Substitutions in a minibinder against a rhodanese-related sulfurtransferase

An arginine just beyond a cysteine-bearing loop marks this site on the rhodanese-related sulfurtransferase of Halarsenatibacter silvermanii.

Target: MKVMAGGTPAWEAHEMPLFGTDATEAELAEDEVDRAIDSDEFTELHEEGAVVIDVRDQDEIDDSGLIENALHMPSGELADDPEAFIDELPEDETETIIVHCAAGVRARDAADDIAELGYEDVYYLDGRIIVHEDGSFSF

Starting minibinder, 91 residues: QNFELIKNFKGLTFVFPGFEEIFLNAKTEREFIRAFEYQMDRMMDSAYRIIKEEFPDASEEERNEDLDEFFDQFKENERIMLREFRKEKLQ

Folding the sequences together gives this model.
């Protein structure tokens, strides 16, 4: 028997602000800037040298590894205090940033948090990604 | 209470944790759906890794098909749990 390594949901740690408001309306109004990209766009931006930010939890990274040269910023910690990550982010706020998690749900929120710090060119992968131990990825 | 997604795949039985807490803690349907999808997002890497470890000779296409099947089951379980949530939490 295999037990999925899912851990305890972190939704309480996030204050669930998206759930505690009329999040669909607020999300649409706030997210009139659509940051979503697909796998082809993610690959293209990565090949062009975009900064990759992996927002999965540490236990997921321990199991899979990171995309080569990616930064790791767990989405729960970003939601709690995005300014704590300023020193890890590129100094140049015009740098292209692409955010991913495992299936796109966490990355959507994380991309908003990063963009609110002043970054002009932030996208998130709206889809599944598999990160391999050698630092490569597939979809 | 015991939300179990049981899938027999090549002799393995999978049990998905964490969804009982989602059911108990969510106060609205939107909170439930969002938390469920966050947990599903978190489980993607574990599902892939377990499949890869147990079947190292499987093609990537076969692994992706297995992941698709796992997440189809999540969507069905989401529908079932949402129905129970409406009955118990929103009456």
């Amino acid at each position: 028997m295999k037990v999925m390594a899912g851990g305890t949901p972190a939704w309480e740690a996030h204050e669930m602000p998206l759930f505690g408001t009329d999040a669909t309306e607020a999300e649409l109004a706030e997210d009139e800037v659509d940051r979503a990209i697909d796998s082809d766009e993610f690959t293209e931006l990565h090949e062009e040298g975009a900064v990759v930010i992996d927002v999965r939890d540490q236990d997921e990274i321990d199991d899979s590894g990171l995309i080569e040269n990616a930064l790791h910023m767990p989405s729960g910690e970003l939601a709690d205090d995005p300014e704590a990550f300023i020193d890890e982010l590129p100094e140049d706020e015009t740098e292209t940033i692409i955010v991913h998690c495992a299936a796109g749900v966490r990355a959507r929120d994380a991309a908003d948090d990063i963009a609110e710090l002043g970054y002009e060119d932030v996208y998130y992968l709206d889809g599944r990604i598999i990160v391999h131990e050698d630092g490569s990825f597939s979809f | 209470q015991n939300f179990e997604l049981i899938k027999n795949f090549k002799g393995l039985t999978f049990v998905f944790p964490g969804f009982e807490e989602i059911f108990l803690n969510a106060k609205t349907e939107r909170e439930f759906i969002r938390a469920f999808e966050y947990q599903m997002d978190r489980m993607m890497d574990s599902a892939y890794r377990i499949i890869k470890e147990e079947f190292p000779d499987a093609s990537e296409e076969e692994r992706n098909e297995d992941l698709d099947e796992f997440f189809d089951q999540f969507k069905e379980n989401e529908r079932i749990m949402l129905r129970e949530f409406r009955k118990e939490k929103l009456q």

Binding was never measured; all structures and outcomes came from computational prediction. Each mutant was made from, and compared with, the best design so far, called the reference.

Mutant 1. E21D/E31F/E37K was predicted to bind far worse. Binder Glu21 and Glu31 had only grazed target Trp11, while Glu37 had rested on target Val105. No reliable pose emerged, leaving the cause unresolved.

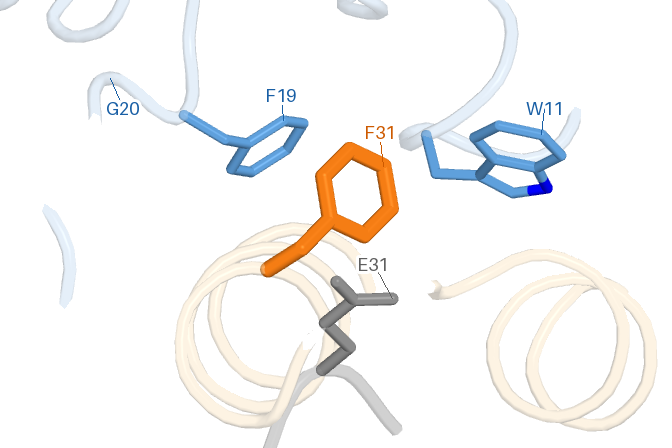
E31F near target Trp11 and Phe19, with the old side chain gray, the new one orange and target residues blue. Throughout, dashed lines are the polar contacts of just the one model drawn; the description keeps to bonds found in a majority of the models.

Mutant 2. F16E/E31I/R34Y ranked about level. In a shifted pose, binder Tyr34 replaced the arginine's salt bridge to target Asp109 with a hydrogen bond, and both it and Ile31 reached target Leu28. Binder Tyr38 lost its own bond to Asp109, so gains and losses may have cancelled.

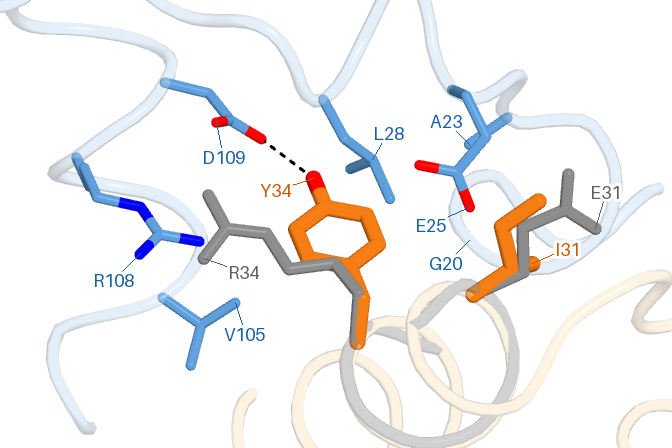
R34Y/E31I with target Gly20, Leu28 and Asp109.

Mutant 3. Computed binding dropped sharply with E31R/E60R/N64D, which had no dependable pose. Binder Asn64 had lain against target Arg128 and hydrogen-bonded to the Phe139 backbone; the two glutamates had been peripheral. Blame could not be divided among them.

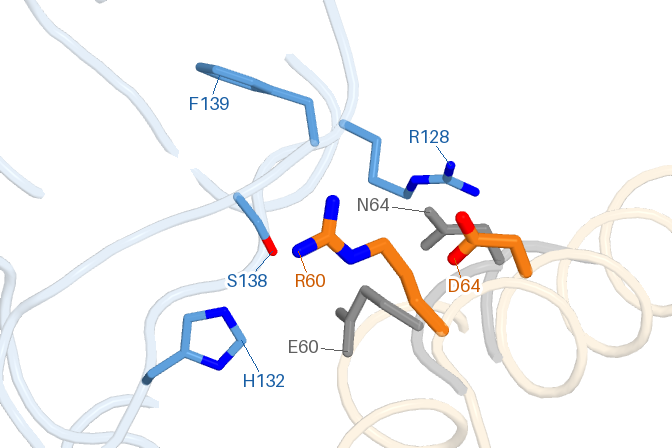
N64D/E60R overlaid on the earlier pose, by target Arg128, His132 and Phe139.

Mutant 4. D41S alone was expected to be a far weaker binder. Binder Asp41 had hydrogen-bonded to the backbone of target Ala102, Ala103, Val105 and Arg106, and formed a salt bridge with Arg106. Backbone amides beside an arginine make a natural anion pocket, which short, neutral serine presumably could not satisfy. No credible pose remained.

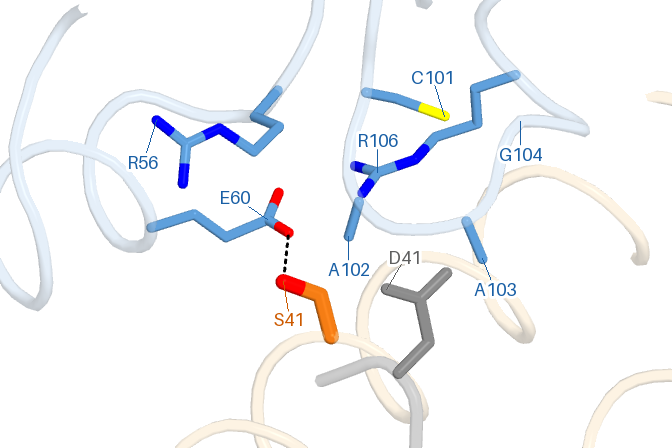
D41S at the target segment from Cys101 to Arg106.

Mutant 5. E37R/D41E/Y48M ranked far worse, without a trustworthy pose. Glutamate kept the charge at binder position 41, but its extra carbon may have misplaced the carboxylate. The other substitutions, facing target Val105 and Ile130, could also have contributed.

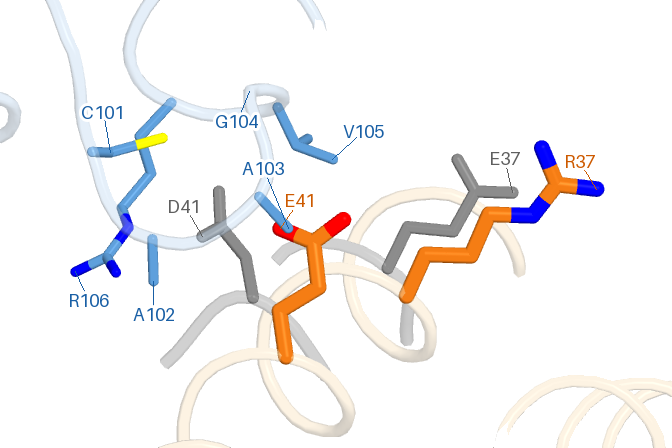
D41E/E37R overlaid on the earlier pose, by target Ala102, Val105 and Arg106.

Mutant 6. A35V left predicted binding essentially unchanged. Binder Ala35 had touched target Trp11, whereas valine met Leu18 and Phe19, apparently an even exchange of hydrophobic partners.

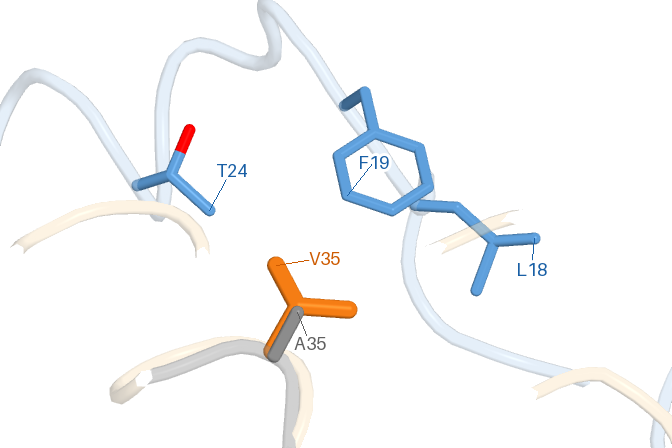
A35V with target Leu18 and Phe19.

Mutant 7. For R30M/D41G/D68Y, predicted binding was far weaker. Binder Arg30 and Asp68 had formed salt bridges with target Asp22 and Arg128, and glycine offered the anion pocket no side chain. The pose was uncertain; given mutant 4, losing Asp41 was probably enough.

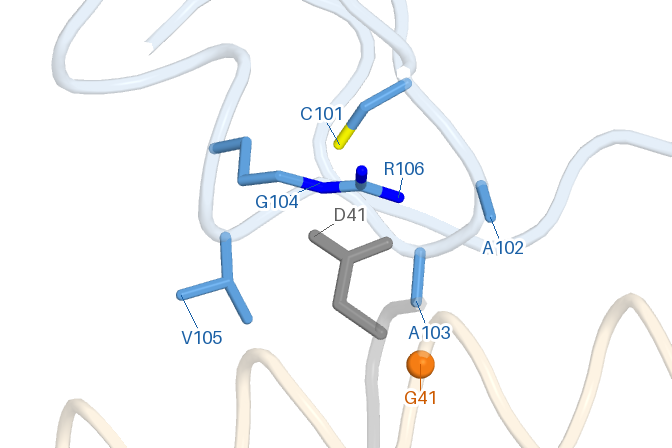
D41G overlaid on the earlier pose, by target Cys101 to Arg106.

Mutant 8. P17I ranked about the same. The binder's loop proline had brushed target Met4, Gly6 and Gly7; in a shifted pose, isoleucine only brushed Ala5, adding little packing.

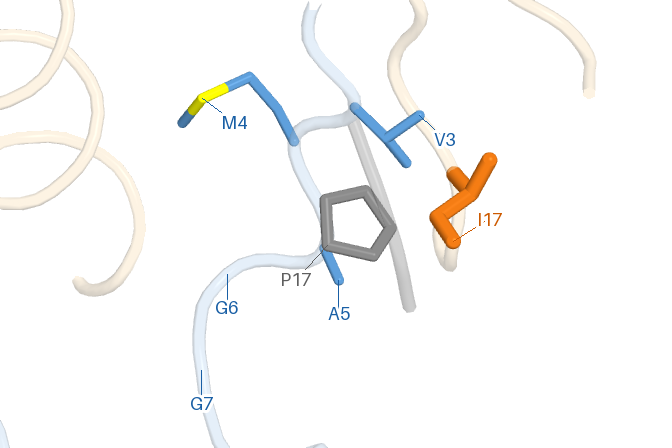
P17I beside target Val3 to Gly7.

Mutant 9. F14Y/F16Y/N64Y made no real difference to computed binding. Binder positions 14 and 16 still lacked steady contacts. Tyr64 spread over target Arg128, Ile130 and Phe139 and hydrogen-bonded to Ser138, but the pose moved and binder Ile22 left target Trp11, perhaps offsetting this.

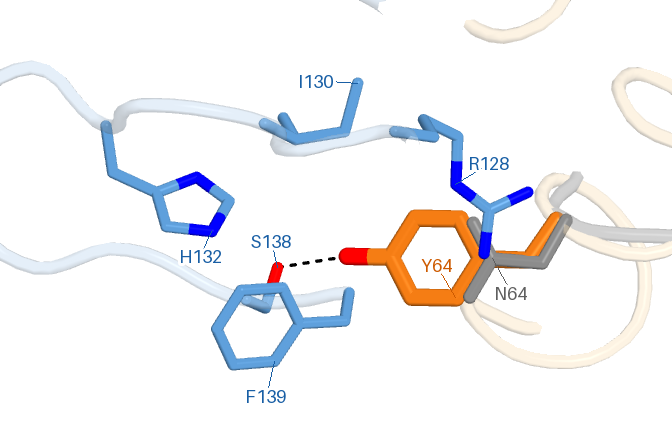
N64Y with target Arg128, Ile130, Ser138 and Phe139.

Mutant 10. A35F was predicted to bind about as well as the reference. The ring met target Phe19 instead of Trp11, while a pose shift cost packing elsewhere. As with valine, extra bulk brought no evident benefit.

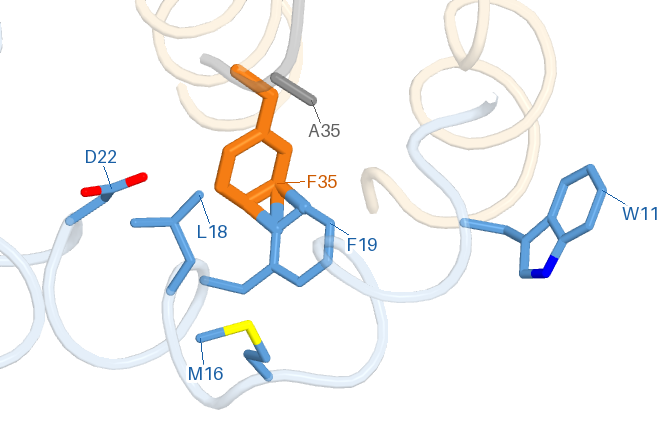
A35F near target Trp11 and Phe19.

Mutant 11. E21D/R42Y/N64S ranked better and became the reference. Binder Arg42 had formed a salt bridge with target Asp57 but sat close to the likewise positive Arg106. Tyrosine removed that pairing, packed along target Thr8 to Ala10, and hydrogen-bonded to Asp59 and the Thr8 backbone. Binder Ser64 kept the Phe139 backbone bond and added bonds to target Arg128. Asp21 touched target Trp11, though near the acidic Glu12. Relieved repulsion and new hydrogen bonds were both plausible causes, neither isolated.

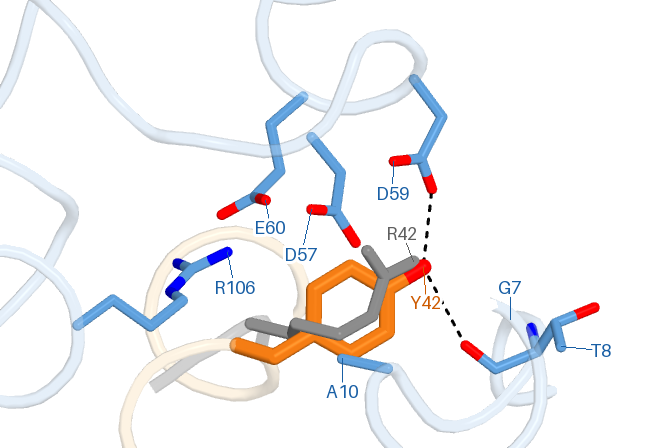
R42Y with target Thr8, Ala10, Asp57, Asp59 and Arg106.

Mutant 12. With D21E/D57G/D66A, computed binding went down. The restored binder Glu21 lay on target Met16 rather than Trp11, and Ile22 also left Trp11 as the pose shifted. Binder positions 57 and 66 had no steady contacts before or after, so any effect of theirs was likely indirect.

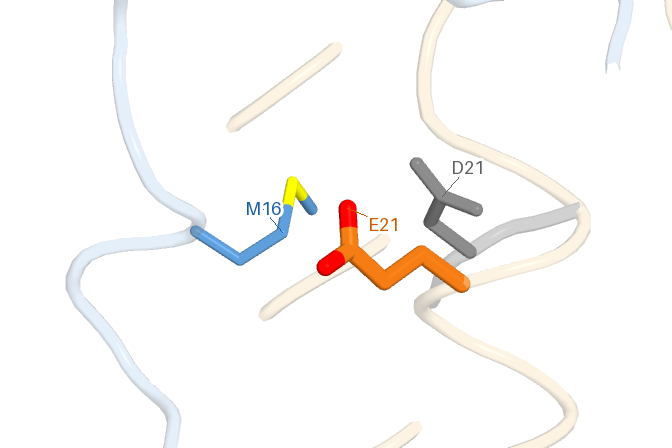
D21E beside target Met16.

Mutant 13. D45S/Y48L/E60K was expected to be a stronger binder and was carried forward. Binder Asp45 had paired with target Arg56 but lay near target Glu60. Serine gave up the salt bridge and turned that like-charge encounter into a hydrogen bond. Binder Leu48 and Lys60 kept their predecessors' packing on target Ile130 and His132, respectively. Shedding negative charge beside acidic target surfaces may have helped, although the substitutions were not tested separately.

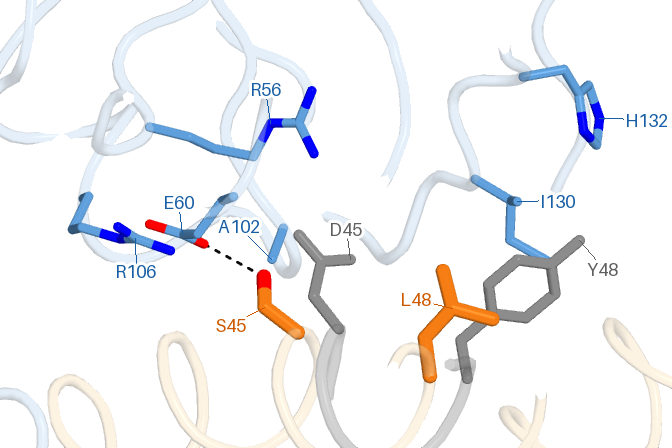
D45S/Y48L with target Arg56, Glu60 and Ile130.

Mutant 14. T13N/Y38K/K60N was predicted to bind far worse, and its pose was different. Binder Lys38 formed a salt bridge with target Asp109, where tyrosine had hydrogen-bonded, but lost the ring's packing on Met16 and Arg106. Binder Asn13 dropped the backbone pairing with target Val3, while Asn60 stayed on His132. The new charge pair apparently could not make up for these losses.

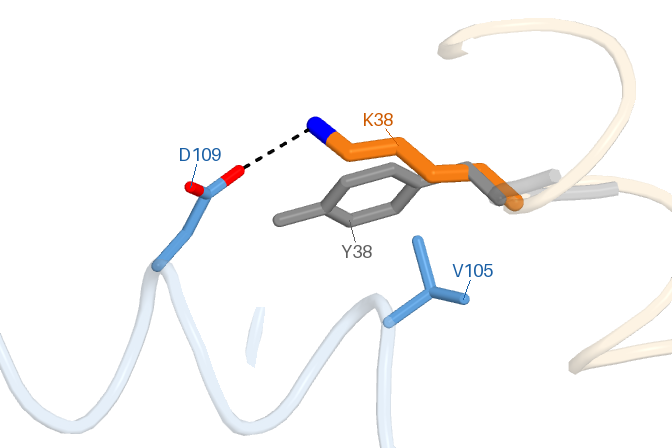
Y38K with target Val105 and Asp109.

Mutant 15. R63Y/S64N/L67Y ranked far below the reference. Binder Asn64 gave up serine's bonds to target Arg128 and Phe139 for one to Ser138. Tyr67 kept leucine's packing and reached the target Ala102 backbone, while position 63 remained marginal. The larger side chains may have displaced the binder, since its Thr13 and Val15 lost their pairing with the target's N-terminal strand.

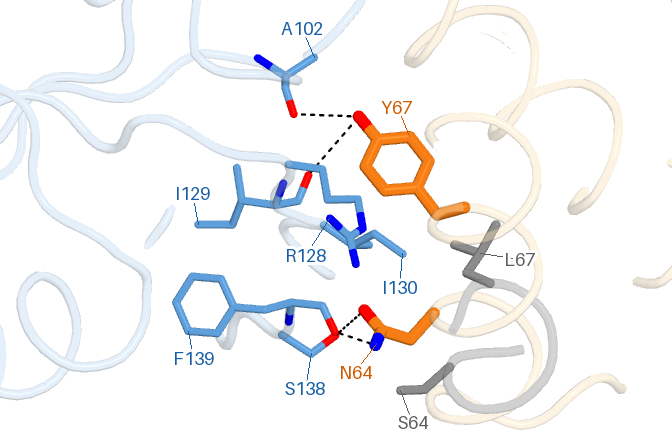
S64N/L67Y with target Ala102, Arg128, Ile130 and Ser138.

Mutant 16. Predicted binding was stronger with L67M, which became the reference. Methionine packed on target Arg128 and Ile130 just as leucine had; binder Asp68 gained packing on Arg128, and Asp21 left target Trp11. A flexible, unbranched chain may have fitted better, though the contacts explained little.

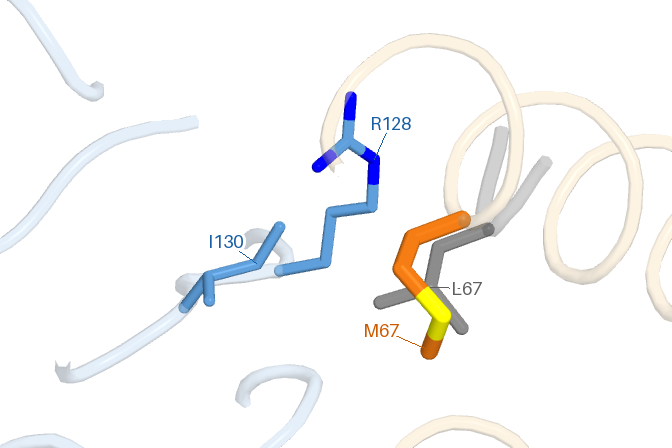
L67M against target Arg128 and Ile130.

Mutant 17. Computed binding fell steeply for T13W/I22S/N25F. Binder Thr13 had paired with the backbone of target Met1 and Val3; tryptophan made no steady contact, and Val15 also came unpaired in the shifted pose. Ser22 lost isoleucine's packing on target Trp11, and Phe25 only skimmed target Phe19. Either the broken strand pairing or the lost hydrophobic contact could have been responsible.

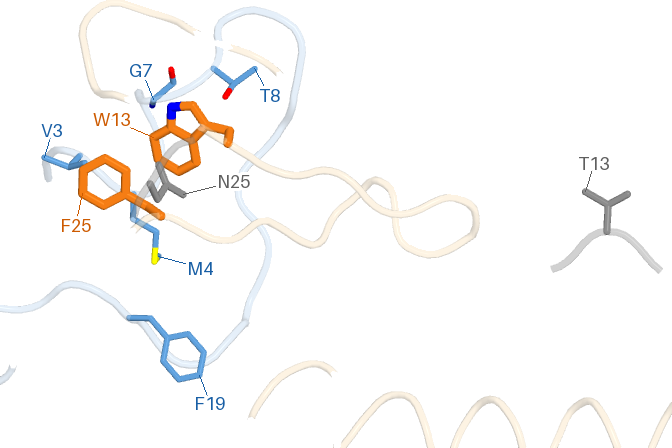
T13W/N25F near target Val3, Met4 and Phe19.

Mutant 18. E37F/I50Y/R63E was expected to be a much weaker binder and adopted another pose. Binder Ile50 had packed on target Val3 and Ala5, whereas tyrosine hydrogen-bonded to the Gly7 backbone, perhaps being too large for the original spot. Phe37 added packing on target Leu18, and Glu63 had no steady partner.

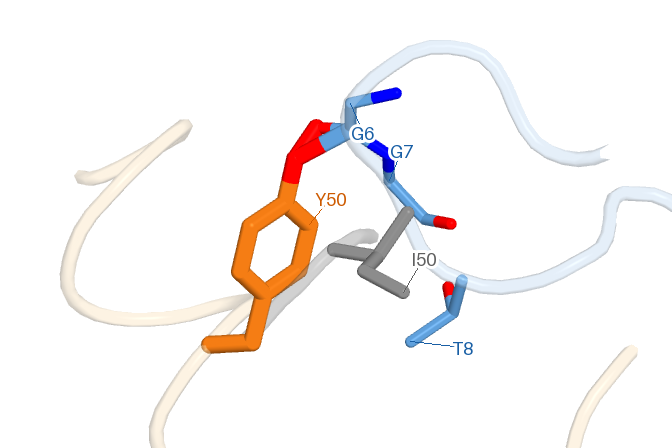
I50Y beside target Gly6, Gly7 and Thr8.

The best design overall was mutant 16, carrying E21D/R42Y/D45S/Y48L/E60K/N64S/L67M. It ranked far better than the start, with a confidently predicted interface.

Final sequence: QNFELIKNFKGLTFVFPGFEDIFLNAKTEREFIRAFEYQMDYMMSSALRIIKEEFPDASKEERSEDMDEFFDQFKENERIMLREFRKEKLQ

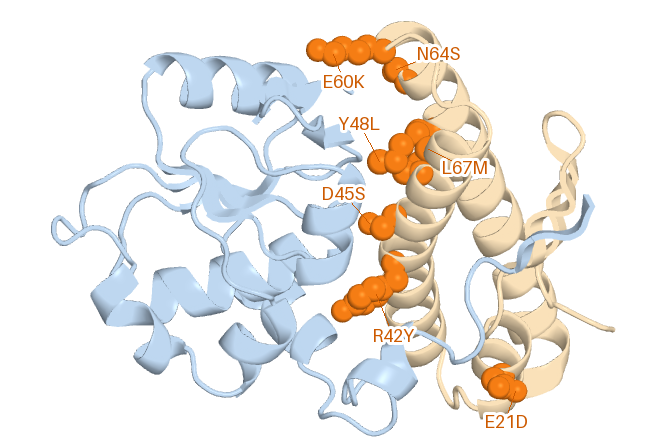
The final complex, target pale blue and binder pale orange, with side chains that differ from the start as orange spheres.

The predictions favored, most clearly, aspartate at binder position 41, seated against the target loop ending at Arg106. Every mutant that replaced it ranked far worse, even the one with glutamate. Around it, the preferred design had tyrosines at 38 and 42 packing on target Arg106, and a small, neutral serine at 45 bonding to target Glu60.

On one flank, the models favored binder Thr13 and Val15 pairing with the target's N-terminal strand, Ile50 on target Val3 and Ala5, and Ile22 on target Trp11. On the other, they favored Ser64, Met67 and Asp68 around target Arg128, Leu48 on target Ile130, and Lys60, which finally formed a salt bridge with target Asp134. Apart from Asp41 and Met67, these preferences rested on combined substitutions or modelled contacts. Extra bulk at binder positions 17 and 35 brought no predicted gain. The predictions argued against disturbing the strand pairing, trading the Tyr38 ring for a charge, or leaving like charges beside target Arg106 and Glu60.